Q: Which surface of the target, ribose-5-phosphate isomerase B, does this minibinder cover?

The target sequence: MKIALGSDHGGFNLKNLIIDHLKQKGIECEDLGCHSTDSCDYPEFGLKVAKAVKSKEYDFGIIVCGTGIGISIAANKVPGIRAAHCTDSFTARATRQHNNSNILALGERITGPSIALDIVDAFLSTDFEGGRHEKRVNMIEEIEKEYLK

The starting binder: GLSPREQLRIAIELLEFIEEELPGKVTPILRFAYNEATRRAREAPEITEVHVEQARSSLRGFIRRLPEEDRRRLERYAAERSPEAAELVRELAR

Structure prediction before any mutation:
Amino acid sequence: MKIALGSDHGGFNLKNLIIDHLKQKGIECEDLGCHSTDSCDYPEFGLKVAKAVKSKEYDFGIIVCGTGIGISIAANKVPGIRAAHCTDSFTARATRQHNNSNILALGERITGPSIALDIVDAFLSTDFEGGRHEKRVNMIEEIEKEYLK
Amino acid sequence: GLSPREQLRIAIELLEFIEEELPGKVTPILRFAYNEATRRAREAPEITEVHVEQARSSLRGFIRRLPEEDRRRLERYAAERSPEAAELVRELAR
């Protein structure tokens, strides 16, 4: 399993905590930026992770900003990407089970460190259920083909 | 009923069978779930329902997407192990 990570300055510390957590669990990961607390623009790093996951070089992405919302919006503009903003382990499992999400989005100002790590573990250990959910994921892909180039 | 620790052990037995007998079907998610389940069973002072649900969530998606022949192999294995393992496979396949 290989994970791409990205953040703006508002998600920098939580991203690094997640990287340490993944390393302790023996999960290969790559930090695609940003690399300091200096102000930077979340769309750049949402895009970097989305492209990395789209290329299939990485199994999943994890993106972090202050709320997790803006960076997820940016990632979702890349066809084939389903970024899910999660605030608890239940939504992390559900989005994997039902939406086949390939990027997890977190907010450093929203989610405390321990809960954030629980969300990461739930997301990375939950498989897609297929069946009727696959049909709905395919419908999302058809929307992308029609409106995103 | 079964304690959370006993439930987790049953989930681990199913994950071990999949690793050993269905290796071409093992995904990175399932391998991470197996590693986490075995670590918790070995290291955690107390097994919770959340630990059990995390292991079950990995198995549920896998079993439901498994080709029918492979699912029957898993069902036969579970029945040979225990009634509780057989029930878990049926429940997760639903």

A: The binder's second and third helices cover the target helix bearing Asp121 and Ser125, the following loop, and nearby residues such as Lys25 and Gln97. All structures and binding effects here are computed, not measured in a laboratory.

Q: Should F62H count as a gain-of-binding variant?

A: No, it is predicted to lose binding. Binder Phe62, on helix 3, only grazes target Asp127, and the histidine variant has no reliable pose, so contacts don't explain the loss.

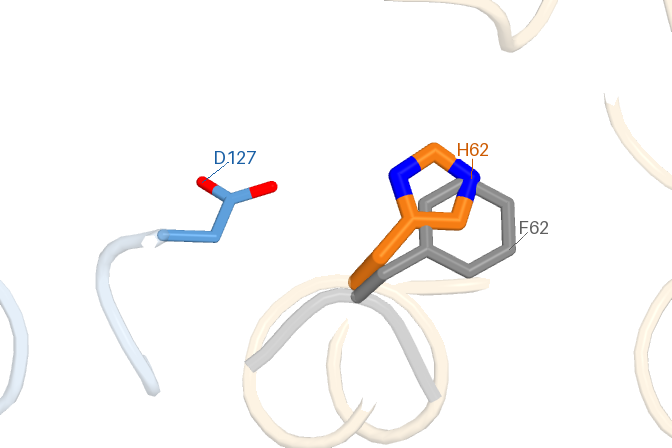
F62H beside target Asp127, with the old side chain gray, the new one orange and target residues blue. The close-ups each come from a single predicted structure, whose polar contacts are dashed; only those that persist from model to model count as bonds in the text.

Q: True or false: S57D and the starting binder bind about equally?

A: False; predicted binding is worse. Binder Ser57, on helix 3, hydrogen-bonds to target Gln97. A charged aspartate may suit that partner less, though its placement is uncertain.

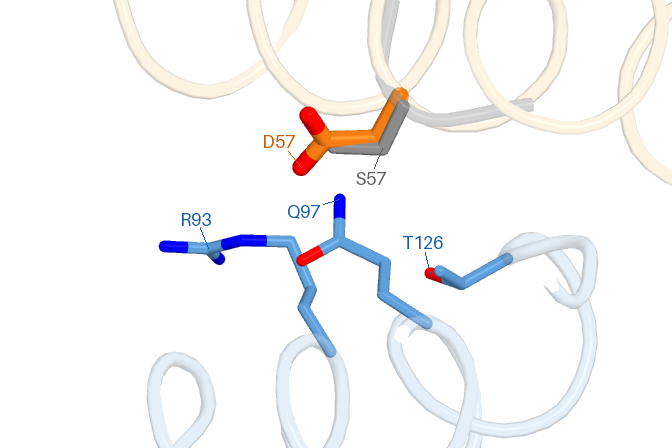
S57D with target Arg93, Gln97 and Thr126.

Q: What happens with F32Y and V50D together?

A: Predicted binding improves greatly, making this the current lead. On helix 2, Tyr32 keeps phenylalanine's packing against target Lys25, Ile27, Asp121, Leu124 and Ser125, reaches Met1, and hydrogen-bonds to Asp121. On helix 3, Asp50 forms a salt bridge with target Arg93, where valine had no steady partner.

Binder Arg40 also pairs with target Asp118 and binder Gln54 hydrogen-bonds to Arg93, while binder Glu36 stops packing against Lys25. Neither mutation can take sole credit.

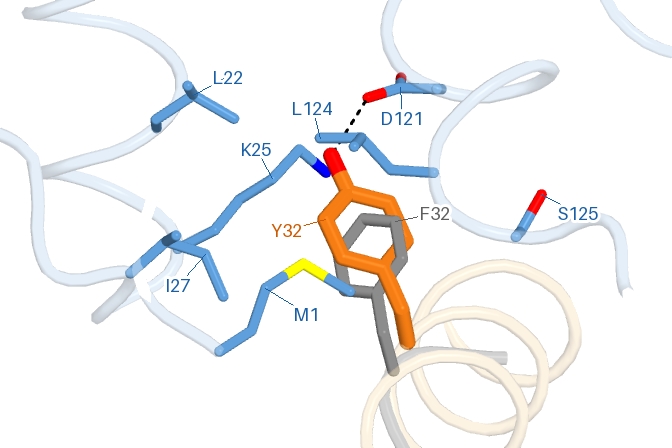
F32Y among target residues including Met1, Lys25 and Asp121.

Q: After R39E, does binding go down?

A: Yes, sharply in the prediction. Binder Arg39, on helix 2, lies near the likewise positive target Lys25, so reversing its charge looks attractive. Yet no dependable pose emerges, and the contacts leave this unexplained.

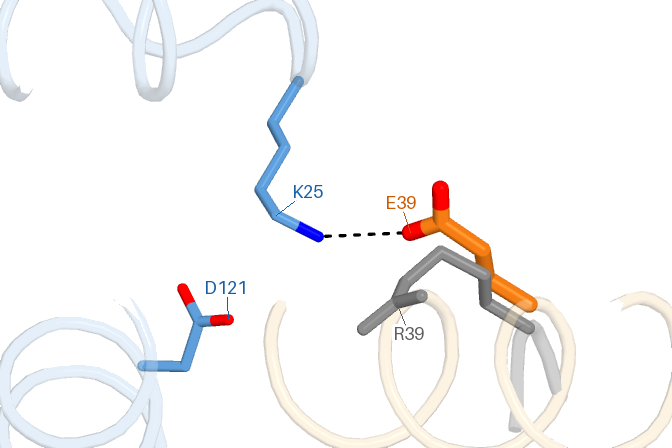
R39E with target Lys25 and Asp121.

Q: How does binding shift, if at all, with E36L?

A: Predicted binding shifts strongly upward, and this becomes the current lead. Binder Glu36, on helix 2, forms a salt bridge with target Lys25 but sits near negative Asp121. Leucine rests against Asp121 instead, and binder Glu53 gains contact with target Arg93, while binder Arg65 leaves target Glu129. Removing the repulsion probably outweighs losing the bridge.

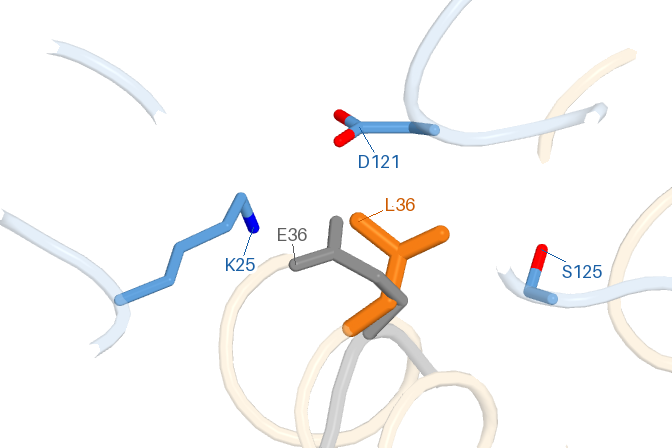
E36L with target Lys25, Asp121 and Ser125.

Q: Would swapping the current lead for the I29V plus A33H variant help?

A: No, it is a large predicted setback. On helix 2, Val29 keeps isoleucine's contacts, while His33 replaces alanine's packing against target Ser125 with a hydrogen bond to its backbone. The binder shifts, and its Tyr32 loses target Asp121. Histidine's bulk may be responsible, but its effect isn't isolated.

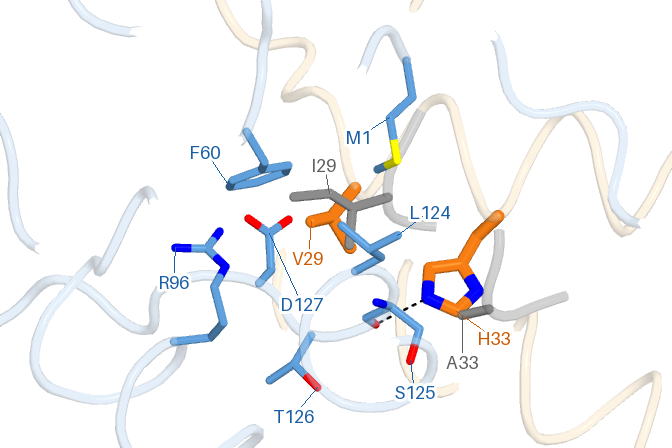
I29V and A33H with target residues including Phe60, Ser125 and Asp127.

Q: Is A33E with R40M a gain-of-binding variant?

A: No, it loses much of its predicted binding and has no trustworthy pose. In the current lead, Ala33 sits against target Ser125, while binder Arg40 now only brushes target Asp118 and Asp121. Crowding at position 33 is plausible, though either mutation could matter.

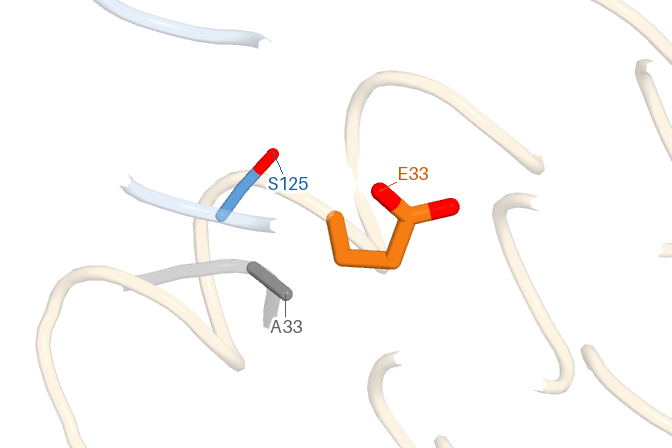
A33E beside target Ser125.

Q: R65Y binds about as well as the current lead: true or false?

A: False; it is expected to bind far worse. Binder Arg65, on helix 3, forms a salt bridge with target Asp127 and hydrogen-bonds to the Phe128 backbone. Tyrosine cannot be placed reliably, and presumably lacks the charge this loop favors.

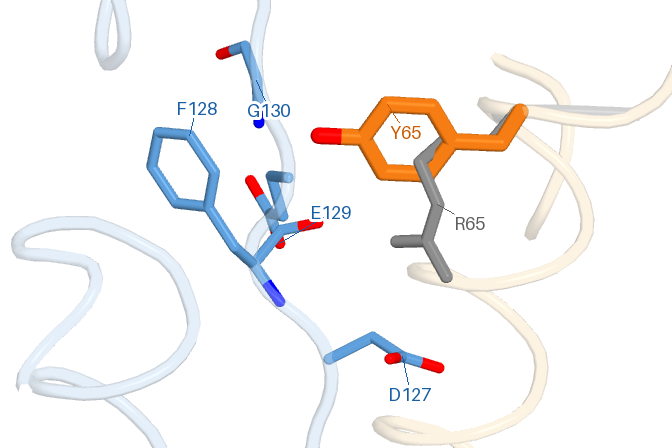
R65Y laid onto the earlier design's pose, with target Asp127, Phe128, Glu129 and Gly130.

Q: What happens to binding with I29A?

A: Predicted binding is roughly unchanged, so the current lead stays. Binder Ile29 touches target Phe60, Ser125, Thr126 and Asp127, whereas alanine reaches only Ser125. Binder Thr27 gains packing and a hydrogen bond with target Asp127, which may compensate.

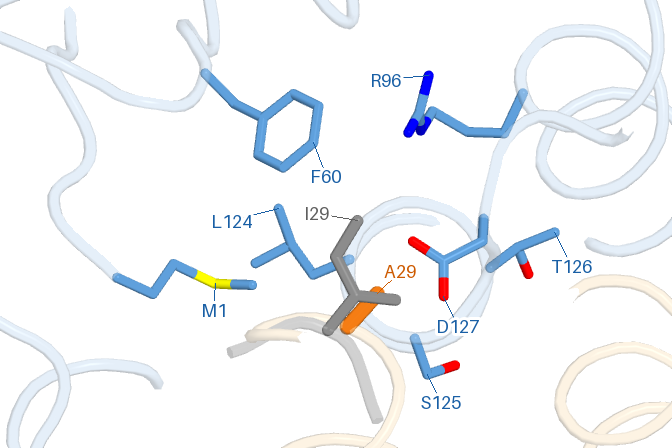
I29A with target residues including Phe60, Ser125 and Asp127.

Q: Does binding drop after Q54R?

A: Yes, the predicted drop is large. Binder Gln54, on helix 3, hydrogen-bonds to target Arg93, Ser125 and Thr126 and nestles against Arg93 and Ala122. Arginine yields no convincing pose; it may be too long for that network, and repelled by Arg93.

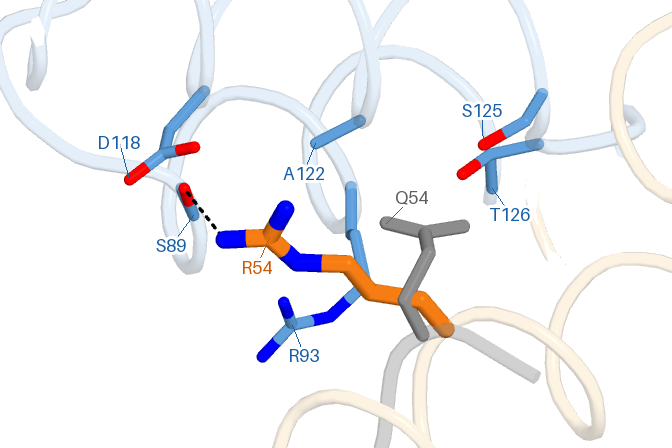
Q54R with target residues including Arg93, Ser125 and Thr126.

Q: Which way, if any, does L36F shift binding?

A: Steeply downward, as modelled. Both side chains lie against target Asp121. Binder Glu53 loses target Arg93 while binder Arg65 regains target Glu129. The ring may fit less well than leucine, but these small changes hardly explain the size of the loss.

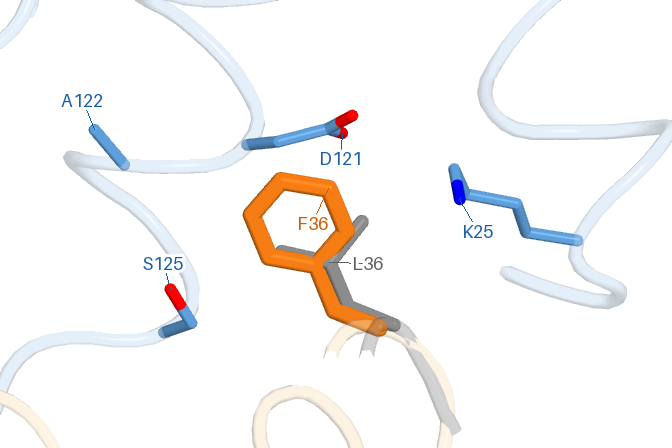
L36F with target Lys25, Asp121, Ala122 and Ser125.

Q: Would S58L improve on the current lead?

A: No, it is a predicted setback. Binder Ser58, on helix 3, hydrogen-bonds to the target's Ser125 backbone. Leucine leans on target Asp127 instead, and binder Arg64's salt bridge to target Glu129 is among the contacts lost. A small hydrogen-bond donor seems to fit better.

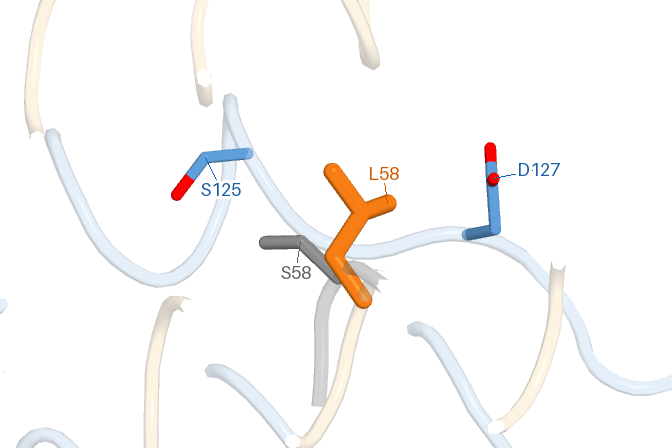
S58L with target Ser125 and Asp127.

Q: Should Q54Y be considered a gain in binding?

A: No, predicted binding falls heavily. Tyrosine contacts target Ser89, Arg93, Asp121 and Ala122 and hydrogen-bonds to the Asp118 backbone, but glutamine's hydrogen bonds disappear. Binder Ala33 and Ser58 also lose their contacts with target Ser125, suggesting the ring disturbs the close fit.

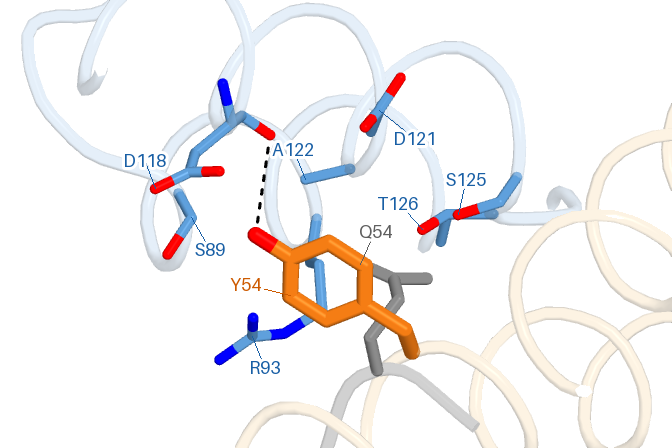
Q54Y with target residues including Ser89, Arg93 and Asp118.

Q: True or false: I29Y with D50Y binds about as well as the current lead?

A: False; computed binding is far worse, with no settled pose. Tyrosine at 50 cannot keep the salt bridge to target Arg93, and at 29 it may crowd target Phe60 and the nearby loop. The two effects can't be separated.

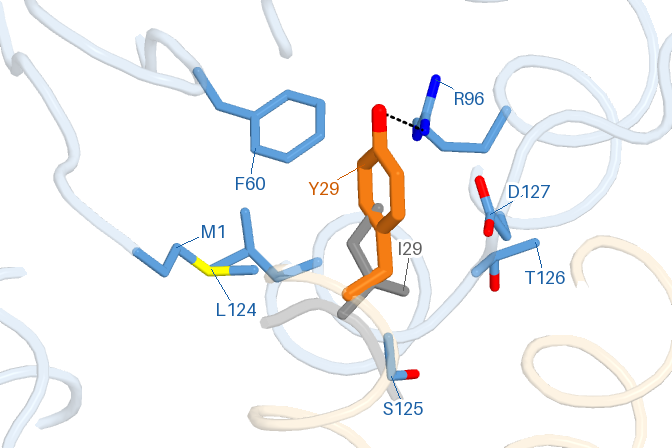
I29Y with target residues including Phe60, Thr126 and Asp127.

Q: What happens with E53K and F62R?

A: Predicted binding barely changes, and the current lead stays. Binder Glu53 rests against target Arg93, which lysine only skims, and position 62 hardly meets target Asp127 either way. Binder Ser57 loses its hydrogen bond to target Gln97, so that bond appears dispensable here.

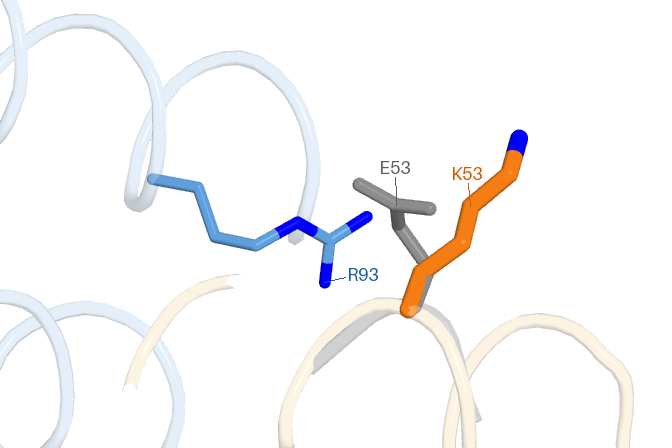
E53K beside target Arg93.

Q: After R65E, does binding go down?

A: Yes, predicted binding goes far down. Arginine's links to target Asp127 and Phe128 vanish, and glutamate finds no lasting partner. As with tyrosine, the missing positive charge is a likely cause, perhaps compounded by repulsion from Asp127.

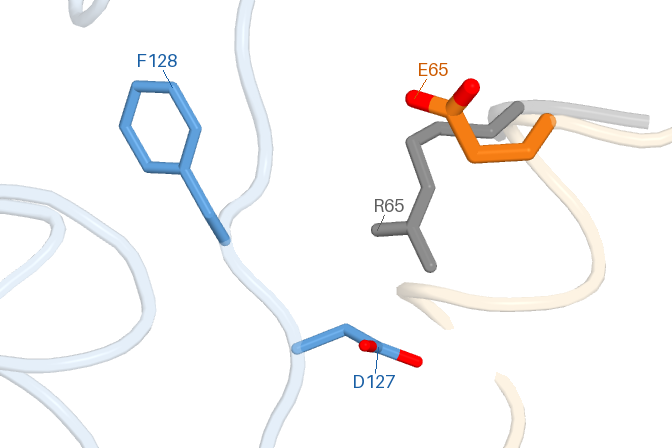
R65E with target Asp127 and Phe128.

Q: How does binding shift, if at all, with Q54W?

A: It is predicted to shift far downward. Tryptophan spreads over target Ser89, Arg93, Asp118, Asp121 and Ala122 without glutamine's hydrogen bonds, and binder Glu53 loses Arg93. Broader packing apparently cannot replace that polar network.

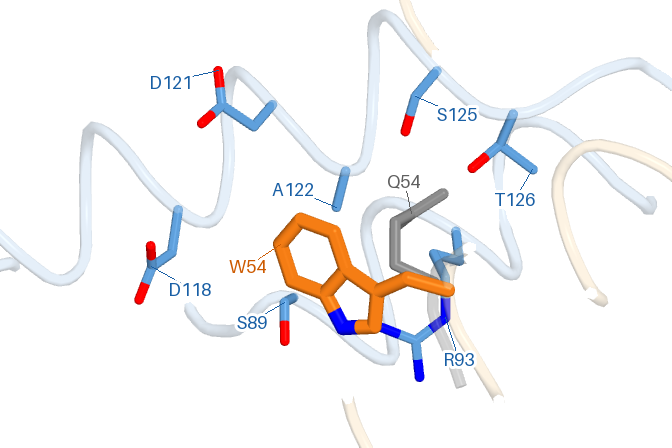
Q54W with target residues including Ser89, Arg93 and Ala122.

Q: Would swapping the current lead for E53Q be an improvement?

A: No, it is a lateral change in the prediction, and isn't kept. Glutamine has only glancing contact with target Arg93, suggesting glutamate's packing there contributes little.

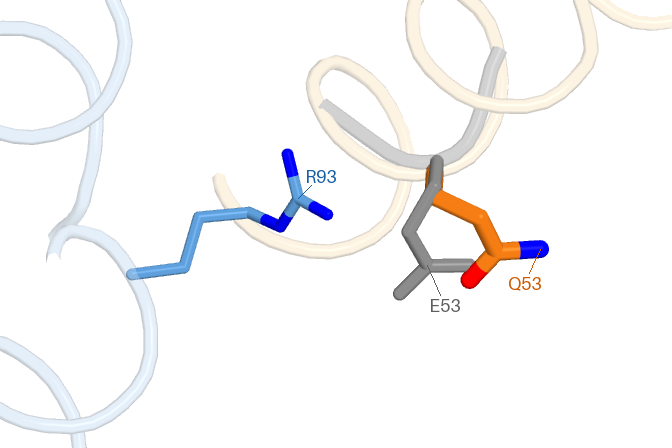
E53Q beside target Arg93.

Q: Which design comes out best overall?

A: The one carrying F32Y, E36L and V50D, predicted to bind far better than the start.

Its sequence: GLSPREQLRIAIELLEFIEEELPGKVTPILRYAYNLATRRAREAPEITEDHVEQARSSLRGFIRRLPEEDRRRLERYAAERSPEAAELVRELAR

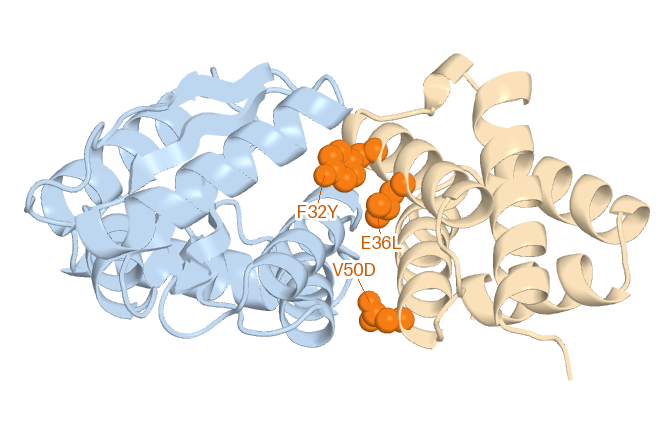
The final complex, with the target pale blue, the binder pale orange and side chains that differ from the start as orange spheres.

Q: What does this target want from a binder?

A: On binder helix 2, the predictions favor leucine at 36, uncharged and moderately sized, beside target Asp121. They also favor Tyr32, packing broadly and hydrogen-bonding to Asp121, together with helix 3's Asp50 opposite target Arg93, though that gain is established only as a pair. Elsewhere on helix 3, they favor glutamine at 54 for its hydrogen bonds, a small serine at 58 against the target backbone, and positive arginine at 65 facing target Asp127.

Binder position 53 is more forgiving, and 29 tolerates alanine. The predictions argue against bulkier residues at 36, 54 and 58, and tentatively 33, against acidic ones at 39, 57 and 65, and against histidine at 62. Overall, they favor a close fit with matched polar partners over simply covering more of the target.